# Mutating a helical minibinder against an FHA domain-containing protein

The starting design was a 63-residue minibinder that laid two helices against an FHA domain-containing protein from Betaproteobacteria. All structures, and all judgments of whether mutations strengthened, weakened or preserved binding, were computed rather than measured.

Target sequence: MAILRNEALRRRVMLRPIHTFGRHPASCRTVLQEADVSKLHALIRWNGSQWEIYDQSRNGTLLGGKKLPAGQWQALQKGQHIQFGAGPNAIWEVIDDAAPQVCLFALDEPCQIQHLRPEENLLPDVSAPEVNIYHSNATWLLDRMNRMDALADGDCIRIGPQLWEFVLGEELDMTQEAPAQGKEEVAEDLHFDFHLSQNEEHTSLDLRVGQQVISLGERIHHYTLATLARQRLRDARQGVEESSQGWIPLDNLARMLGVDPPYINIQIFRARQQITRALPMSRQPACLFERRRGEVRFGGYPFRILKGLTEEGSFPHAAMM

Starting binder: MSEKEKRLVSIAYFIRRHSELVIEGIEEYRKKGDRESLEEIEEHAFAIEVLSRRLREIAEKLQ

A model of the two together, with the target as the first chain:
Amino acid sequence: MAILRNEALRRRVMLRPIHTFGRHPASCRTVLQEADVSKLHALIRWNGSQWEIYDQSRNGTLLGGKKLPAGQWQALQKGQHIQFGAGPNAIWEVIDDAAPQVCLFALDEPCQIQHLRPEENLLPDVSAPEVNIYHSNATWLLDRMNRMDALADGDCIRIGPQLWEFVLGEELDMTQEAPAQGKEEVAEDLHFDFHLSQNEEHTSLDLRVGQQVISLGERIHHYTLATLARQRLRDARQGVEESSQGWIPLDNLARMLGVDPPYINIQIFRARQQITRALPMSRQPACLFERRRGEVRFGGYPFRILKGLTEEGSFPHAAMM
Amino acid sequence: MSEKEKRLVSIAYFIRRHSELVIEGIEEYRKKGDRESLEEIEEHAFAIEVLSRRLREIAEKLQ
Repeated sequence: MAILRNEALRRRVMLRPIHTFGRHPASCRTVLQEADVSKLHALIRWNGSQWEIYDQSRNGTLLGGKKLPAGQWQALQKGQHIQFGAGPNAIWEVIDDAAPQVCLFALDEPCQIQHLRPEENLLPDVSAPEVNIYHSNATWLLDRMNRMDALADGDCIRIGPQLWEFVLGEELDMTQEAPAQGKEEVAEDLHFDFHLSQNEEHTSLDLRVGQQVISLGERIHHYTLATLARQRLRDARQGVEESSQGWIPLDNLARMLGVDPPYINIQIFRARQQITRALPMSRQPACLFERRRGEVRFGGYPFRILKGLTEEGSFPHAAMM
Repeated sequence: MSEKEKRLVSIAYFIRRHSELVIEGIEEYRKKGDRESLEEIEEHAFAIEVLSRRLREIAEKLQ
């Protein structure tokens, strides 16, 4: 699996076989913050034998210091430097150019890759396993003995002391190829139910679509969403105007969550990816997250926050029923 | 112990644990008669099938 590194931002990104870059949070797998980056700036793909990059930006993309020709795929190889825009933090090094392969990707230092085979993966240690991961019936499954989960691309799972991201590596990612562009009415039918444990160490998320409930299980990025939702709820209760509700500076959000600021964009992306994969094409959220200069908020979807057995709050109040 | 032998032992442990949970699921079904208990039994039985196939494959390759 190919990896890009940005030293200035202290970010590492594992490429998917079709991987979008730009400022638009709903359309890009890796969201770039620089102002001179286009909303849909560039695309990187695996073509079956090598990685390729395609520039679609206004201000250009440099590869090895040379501007990419418009409308053309260019080969991408380990050791090359990609510059999206002109800012000082715009340079990404290709540190790995391996073919896509299903894996677990640890983002902690040191960065680790655990490749997965379809037959069985006894982890963290073959002699003292906590889990078995395997592929059956076109689905990757996580067996914890007392619980079985279906894994989706971008799912974060804890195994031993390590937190891992599950990464799909091939054509099965075609369901993730295009950003979902749902119809406007889908946003009004979609409700978010956050379930926090009393100590807030566990956050599960349910999506309600009409009468249907879709359980997304427990993921680290669910607490990121709940934190954004809490801010929107808090501002609404204080009588803040709707257009000003729910905004959190990225640095503050990172502090609240105990992570580095560059990691926030990864968590937001993973949350969007999980939610859009769980929903049919006709029900895709158009604006799950909103961004403005250095700030992010939860979109205007109805939500409910439960902590233990007690409702912490719901949004919006007056539109209930 | 070789890595393949360690793998056989660990897979057998997973099979044993799933089998214990099948028995617990049957006991729960007898108390409640609910569909959820049957679904748990089915899930554990599926895991045993997958694990047993893998166990056999590894054992065959040791020779």

Below, residues numbered up to 63 belong to the binder, and higher numbers to the target. On helix 1, F14 nestled among target P129, V131, N132, D143 and M145, while H18 hydrogen-bonded to D143 and the M145 backbone. On helix 2, E43, H44 and V50 rested against target M148, N146 and Y134, respectively. Binder R7 and R54 each paired with E120 but lay near the positive charge of R117.

## F14E+H44L

F14E+H44L was predicted to be severely damaging, and the variant could not be placed reliably on the target. A carboxylate probably suited the largely nonpolar surroundings of F14 poorly, although replacing H44 beside N146 may also have mattered.

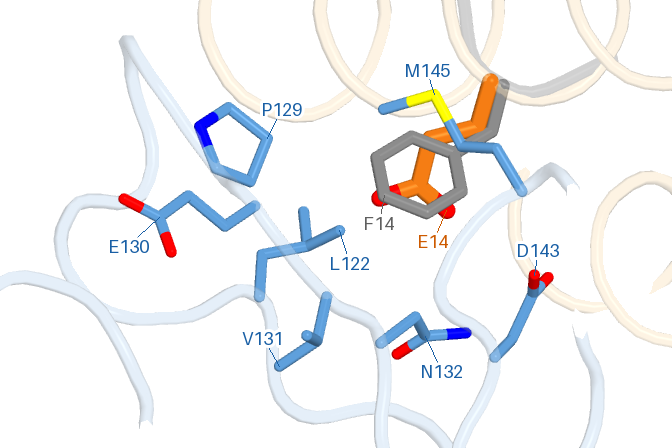
F14E overlaid on the parent pose, with the old side chain gray, the new one orange, and target residues including P129, V131 and M145 blue. Dashes in these pictures mark polar contacts in a single prediction; a bond that most other predictions lack is treated as absent in the text.

## R7I+R53K

With R7I+R53K, predicted binding fell sharply and no dependable pose emerged. Isoleucine could not keep the salt bridge from R7 to E120, while R53 had made no consistent target contact. These contacts did not establish which mutation was responsible.

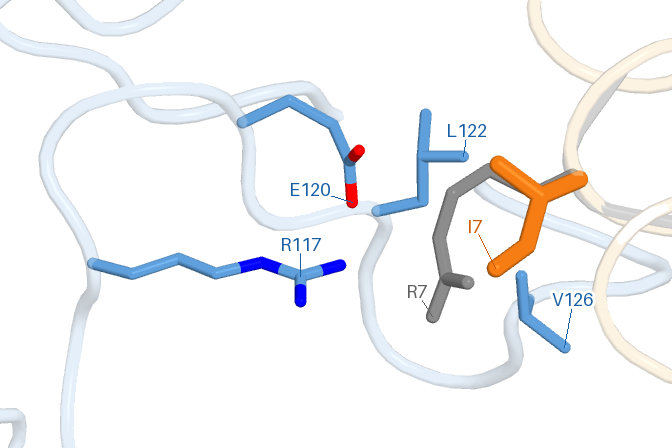
R7I on the parent pose, near target R117, E120, L122 and V126.

## H18W+L21M

The modelled interface deteriorated greatly with H18W+L21M, leaving the binder's position uncertain. Bulky tryptophan may have been unable to reproduce histidine's hydrogen bonds to D143 and M145. The accompanying mutation altered the side chain facing N146.

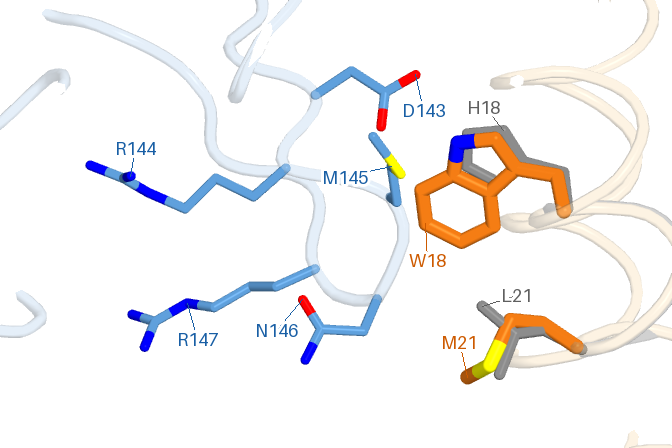
H18W+L21M on the parent pose, beside target D143, M145 and N146.

## R7L+L21Y

R7L+L21Y strongly reduced predicted binding and gave no convincing arrangement. Leucine removed the charge that had paired with E120, and tyrosine may have crowded the target loop at N146, but their effects could not be separated.

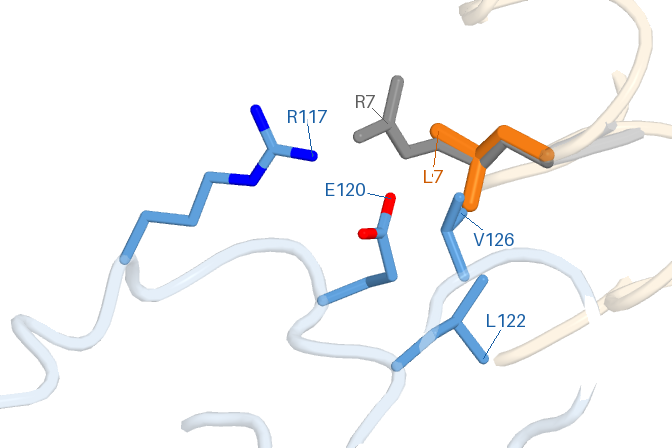
R7L on the parent pose, with target E120, L122 and V126.

## I11Y+F14L

Pairing I11Y with F14L was predicted to be highly damaging, with no reliable pose. I11 had only grazed L122, whereas F14 had filled a broad patch. Leucine perhaps covered that patch less well, and a new ring at position 11 did not rescue the variant.

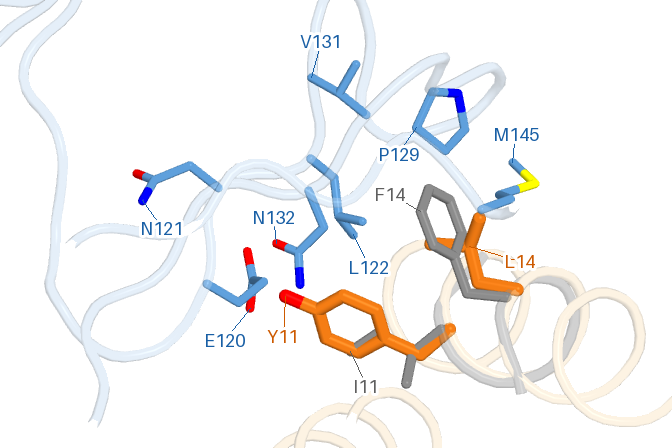
I11Y+F14L on the parent pose, among target L122, P129, V131 and M145.

## F14A+E43R

Predicted binding dropped steeply for F14A+E43R, whose placement was unresolved. Alanine removed the ring lying against P129 and V131, plausibly leaving a gap, while arginine reversed the charge beside M148.

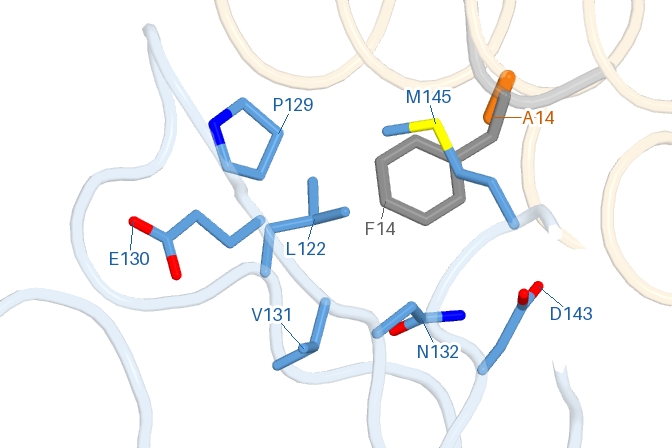
F14A on the parent pose, facing target P129, V131 and M145.

## H18P+I58Y

H18P+I58Y made the modelled interface much worse, and no trustworthy pose remained. Proline lacks histidine's hydrogen-bonding groups and probably also disturbed helix 1. I58 had only brushed E120.

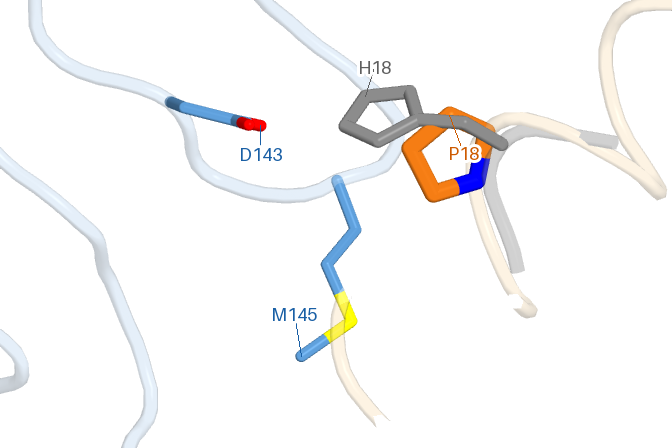
H18P on the parent pose, beside target D143 and M145.

## F14L+E43S

F14L+E43S greatly reduced predicted binding, again without a settled pose. Serine shortened the side chain resting on M148. The repeated losses on replacing F14 suggested that its ring mattered, though it was never mutated alone.

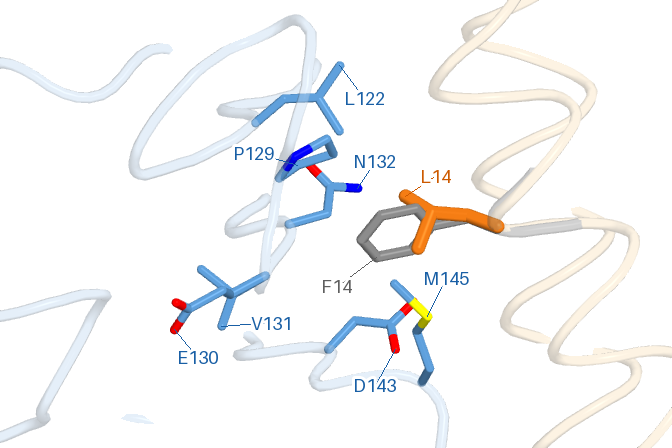
F14L on the parent pose, with target P129, V131, N132 and M145.

## F46K+V50R

F46K+V50R was predicted to be damaging. R50 still lay against Y134 and added hydrogen bonds to the backbones of P118, E119 and H135. K46 exchanged phenylalanine's faint contacts with Y134, S136 and L141 for a glancing one with D260. The cost of drawing two charged groups away from water may have outweighed the new bonds.

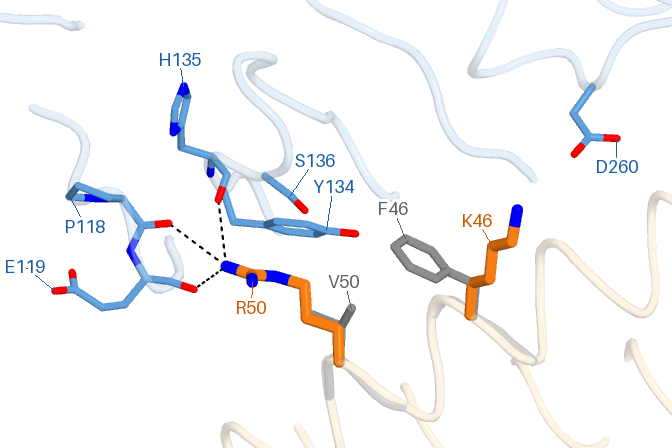
F46K+V50R near target P118, Y134, H135 and D260, with the parent overlaid on the new pose.

## V50F+R54H

The modelled interface deteriorated with V50F+R54H. F50 reached S136 as well as Y134, but H54 offered E120 a hydrogen bond in place of a salt bridge. Elsewhere, S10 gained L122 and L21 lost N146, suggesting a shift in seating. The starting design remained the parent sequence.

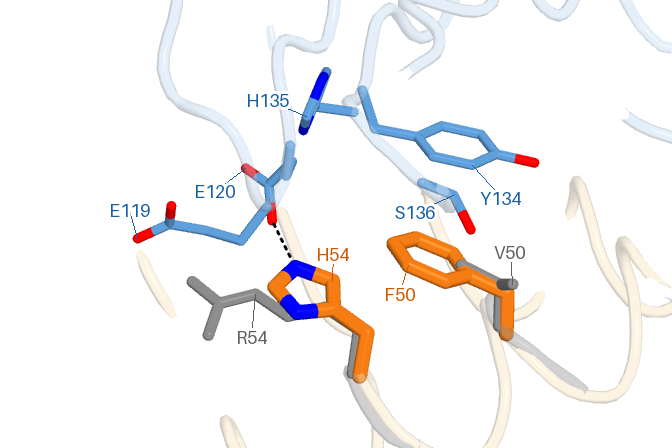
V50F+R54H beside target E120, Y134 and S136, with the parent overlaid on the new pose.

## R7I+L51N

Predicted binding improved with R7I+L51N. I7 lay against E120 and L122, giving up a salt bridge but also the like-charge encounter with R117. N51 hydrogen-bonded to N132, which leucine had scarcely reached, and binder R35 gained contact with I220.

Because R7I had fared badly alongside R53K, its effect seemed to depend on its partner, or that partner dominated the result. Both mutations entered the parent sequence.

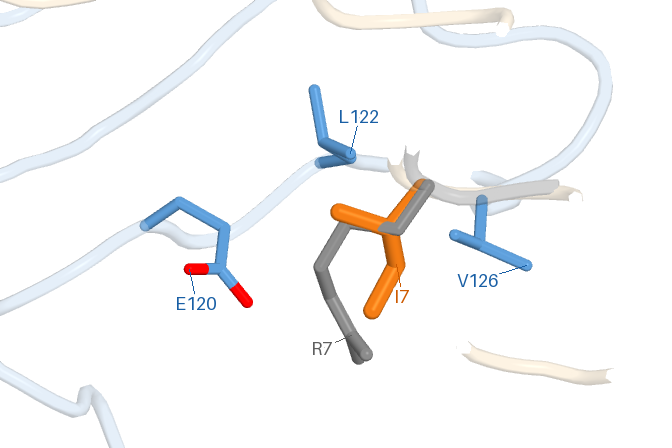
R7I against target E120, L122 and V126, with the previous parent overlaid on the new pose.

## Y13V+E39W

Relative to the new parent sequence, Y13V+E39W reduced predicted binding. V13 kept tyrosine's contact with M145. E39 had formed salt bridges with R219 and R270 and a hydrogen bond to the I220 backbone, whereas W39 found no lasting partner. Losing an acid at this basic patch was the likelier cause.

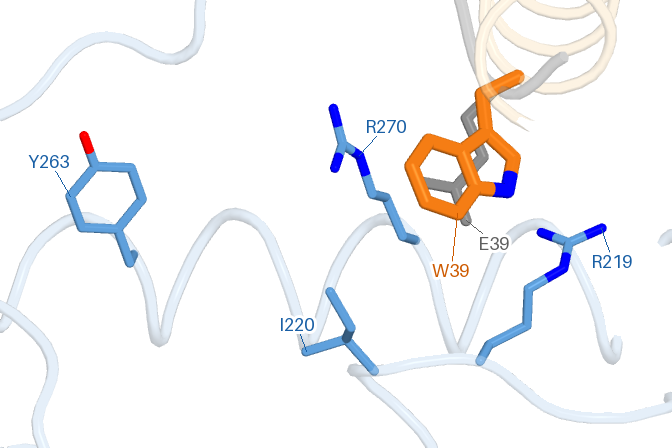
E39W near target R219, I220, Y263 and R270.

## Y13D+E39F

Y13D+E39F was predicted to be very damaging and left the pose undetermined. Phenylalanine again removed the acid between the target arginines, and placing aspartate beside nonpolar M145 may have compounded the loss.

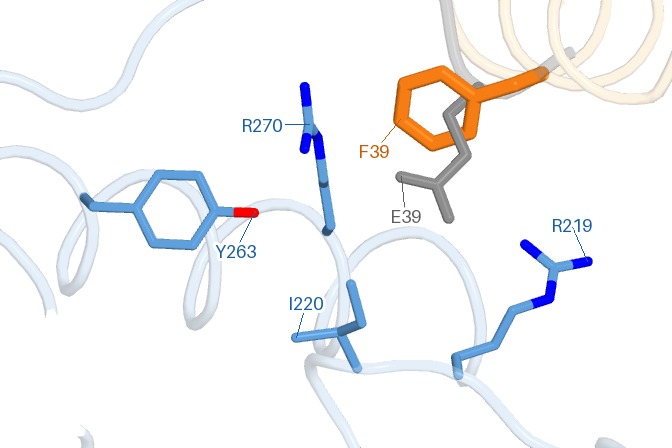
E39F with target R219, I220 and R270.

## L21V+E43T

The modelled interface improved with L21V+E43T. Valine preserved the contact with N146, while threonine stayed against M148 and replaced a salt bridge to R270 with a hydrogen bond. Binder E40 now paired with R270, H18 reached M148, and H44 met N146. The smaller side chains may have let their neighbours settle closer. This variant became the parent sequence.

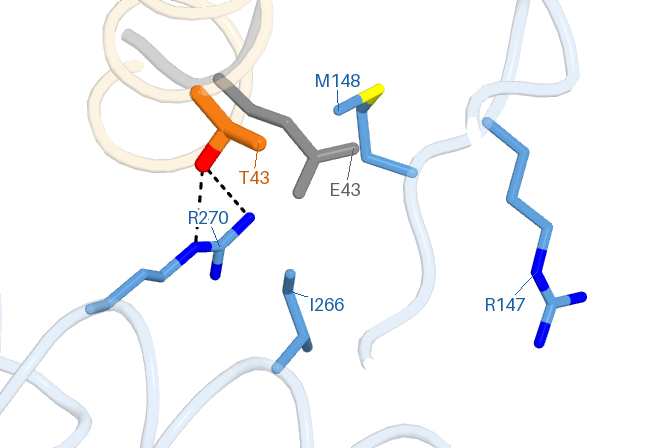
E43T among target R147, M148, I266 and R270.

## H44E+I58K

H44E+I58K reduced predicted binding substantially. H44 had rested against N146 and R147, but glutamate only skimmed that loop. Although K58 gained a salt bridge to E120, the E39 bridge to R219 disappeared, as did the contacts of H18 with M148 and S10 with P129. The added interactions apparently could not offset these losses.

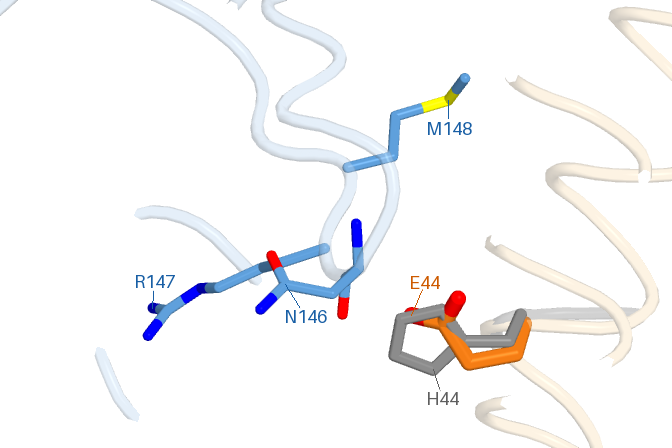
H44E beside target N146, R147 and M148, with the parent overlaid on the new pose.

## E39D+F46I

E39D+F46I was predicted to be advantageous. D39 formed salt bridges with both R219 and R270, where this parent's glutamate had bridged only R219. I46 kept phenylalanine's contacts with F269 and Q273 but let go of S136, and binder E42 lost its bridge to R277. Either better charge pairing or a neater fit against the target helix could explain the gain. Both mutations were carried forward.

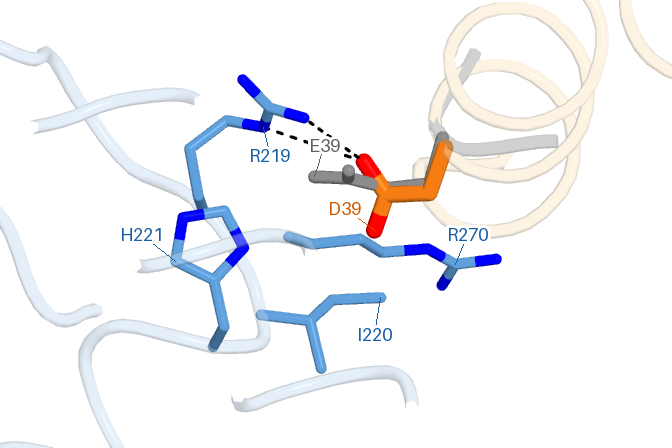
E39D near target R219, I220 and R270.

## R17K+D39E

R17K+D39E left predicted binding essentially unchanged. Lysine lay against M145 as arginine had, and E39 retained the R219 salt bridge while losing the one to R270. Binder R35 gained a bridge to E218. Either acid therefore seemed tolerated at position 39, cautioning against crediting aspartate alone for the preceding gain. The parent sequence was retained.

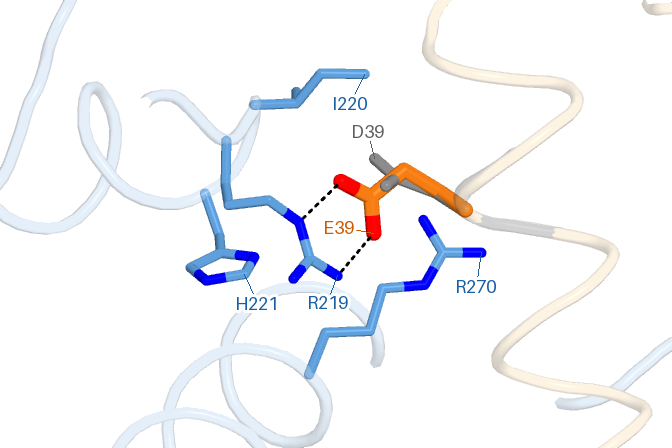
D39E near target R219, I220 and R270.

## What the predictions favor

The best design carried R7I+L21V+E39D+E43T+F46I+N51's parent mutation L51N. Its interface was modelled with confidence, and its predicted binding was far better than that of the start.

Final binder: MSEKEKILVSIAYFIRRHSEVVIEGIEEYRKKGDRESLDEIETHAIAIEVNSRRLREIAEKLQ

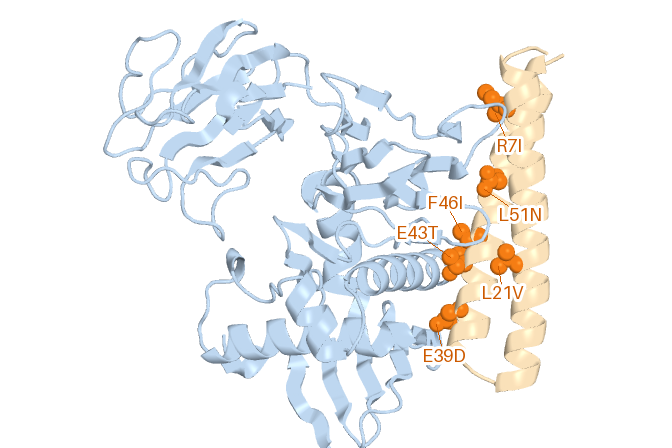
The final complex, with the target pale blue, the binder pale orange, and side chains that differ from the start as orange spheres.

On helix 1, the predictions favor phenylalanine at 14 against the patch around target P129, V131 and M145, and histidine at 18 for hydrogen bonds to D143 and M145. Nonpolar I7 and compact V21 flank these apparent anchors.

On helix 2, they favor an acid at 39, supported by E36, E40, E42 and E49, facing target R219, R270 and R277. They also favor small, polar T43 between M148 and R270, H44 against the N146 loop, nonpolar I46 and V50 against F269 and Y134, and N51 hydrogen-bonding to N132, Y134 and D143.

Because mutations came in pairs, these individual preferences remain inferences. With that caution, the predictions argue against replacing F14 or H18, putting an aromatic ring at 39, or introducing charges at 44, 46 and 50.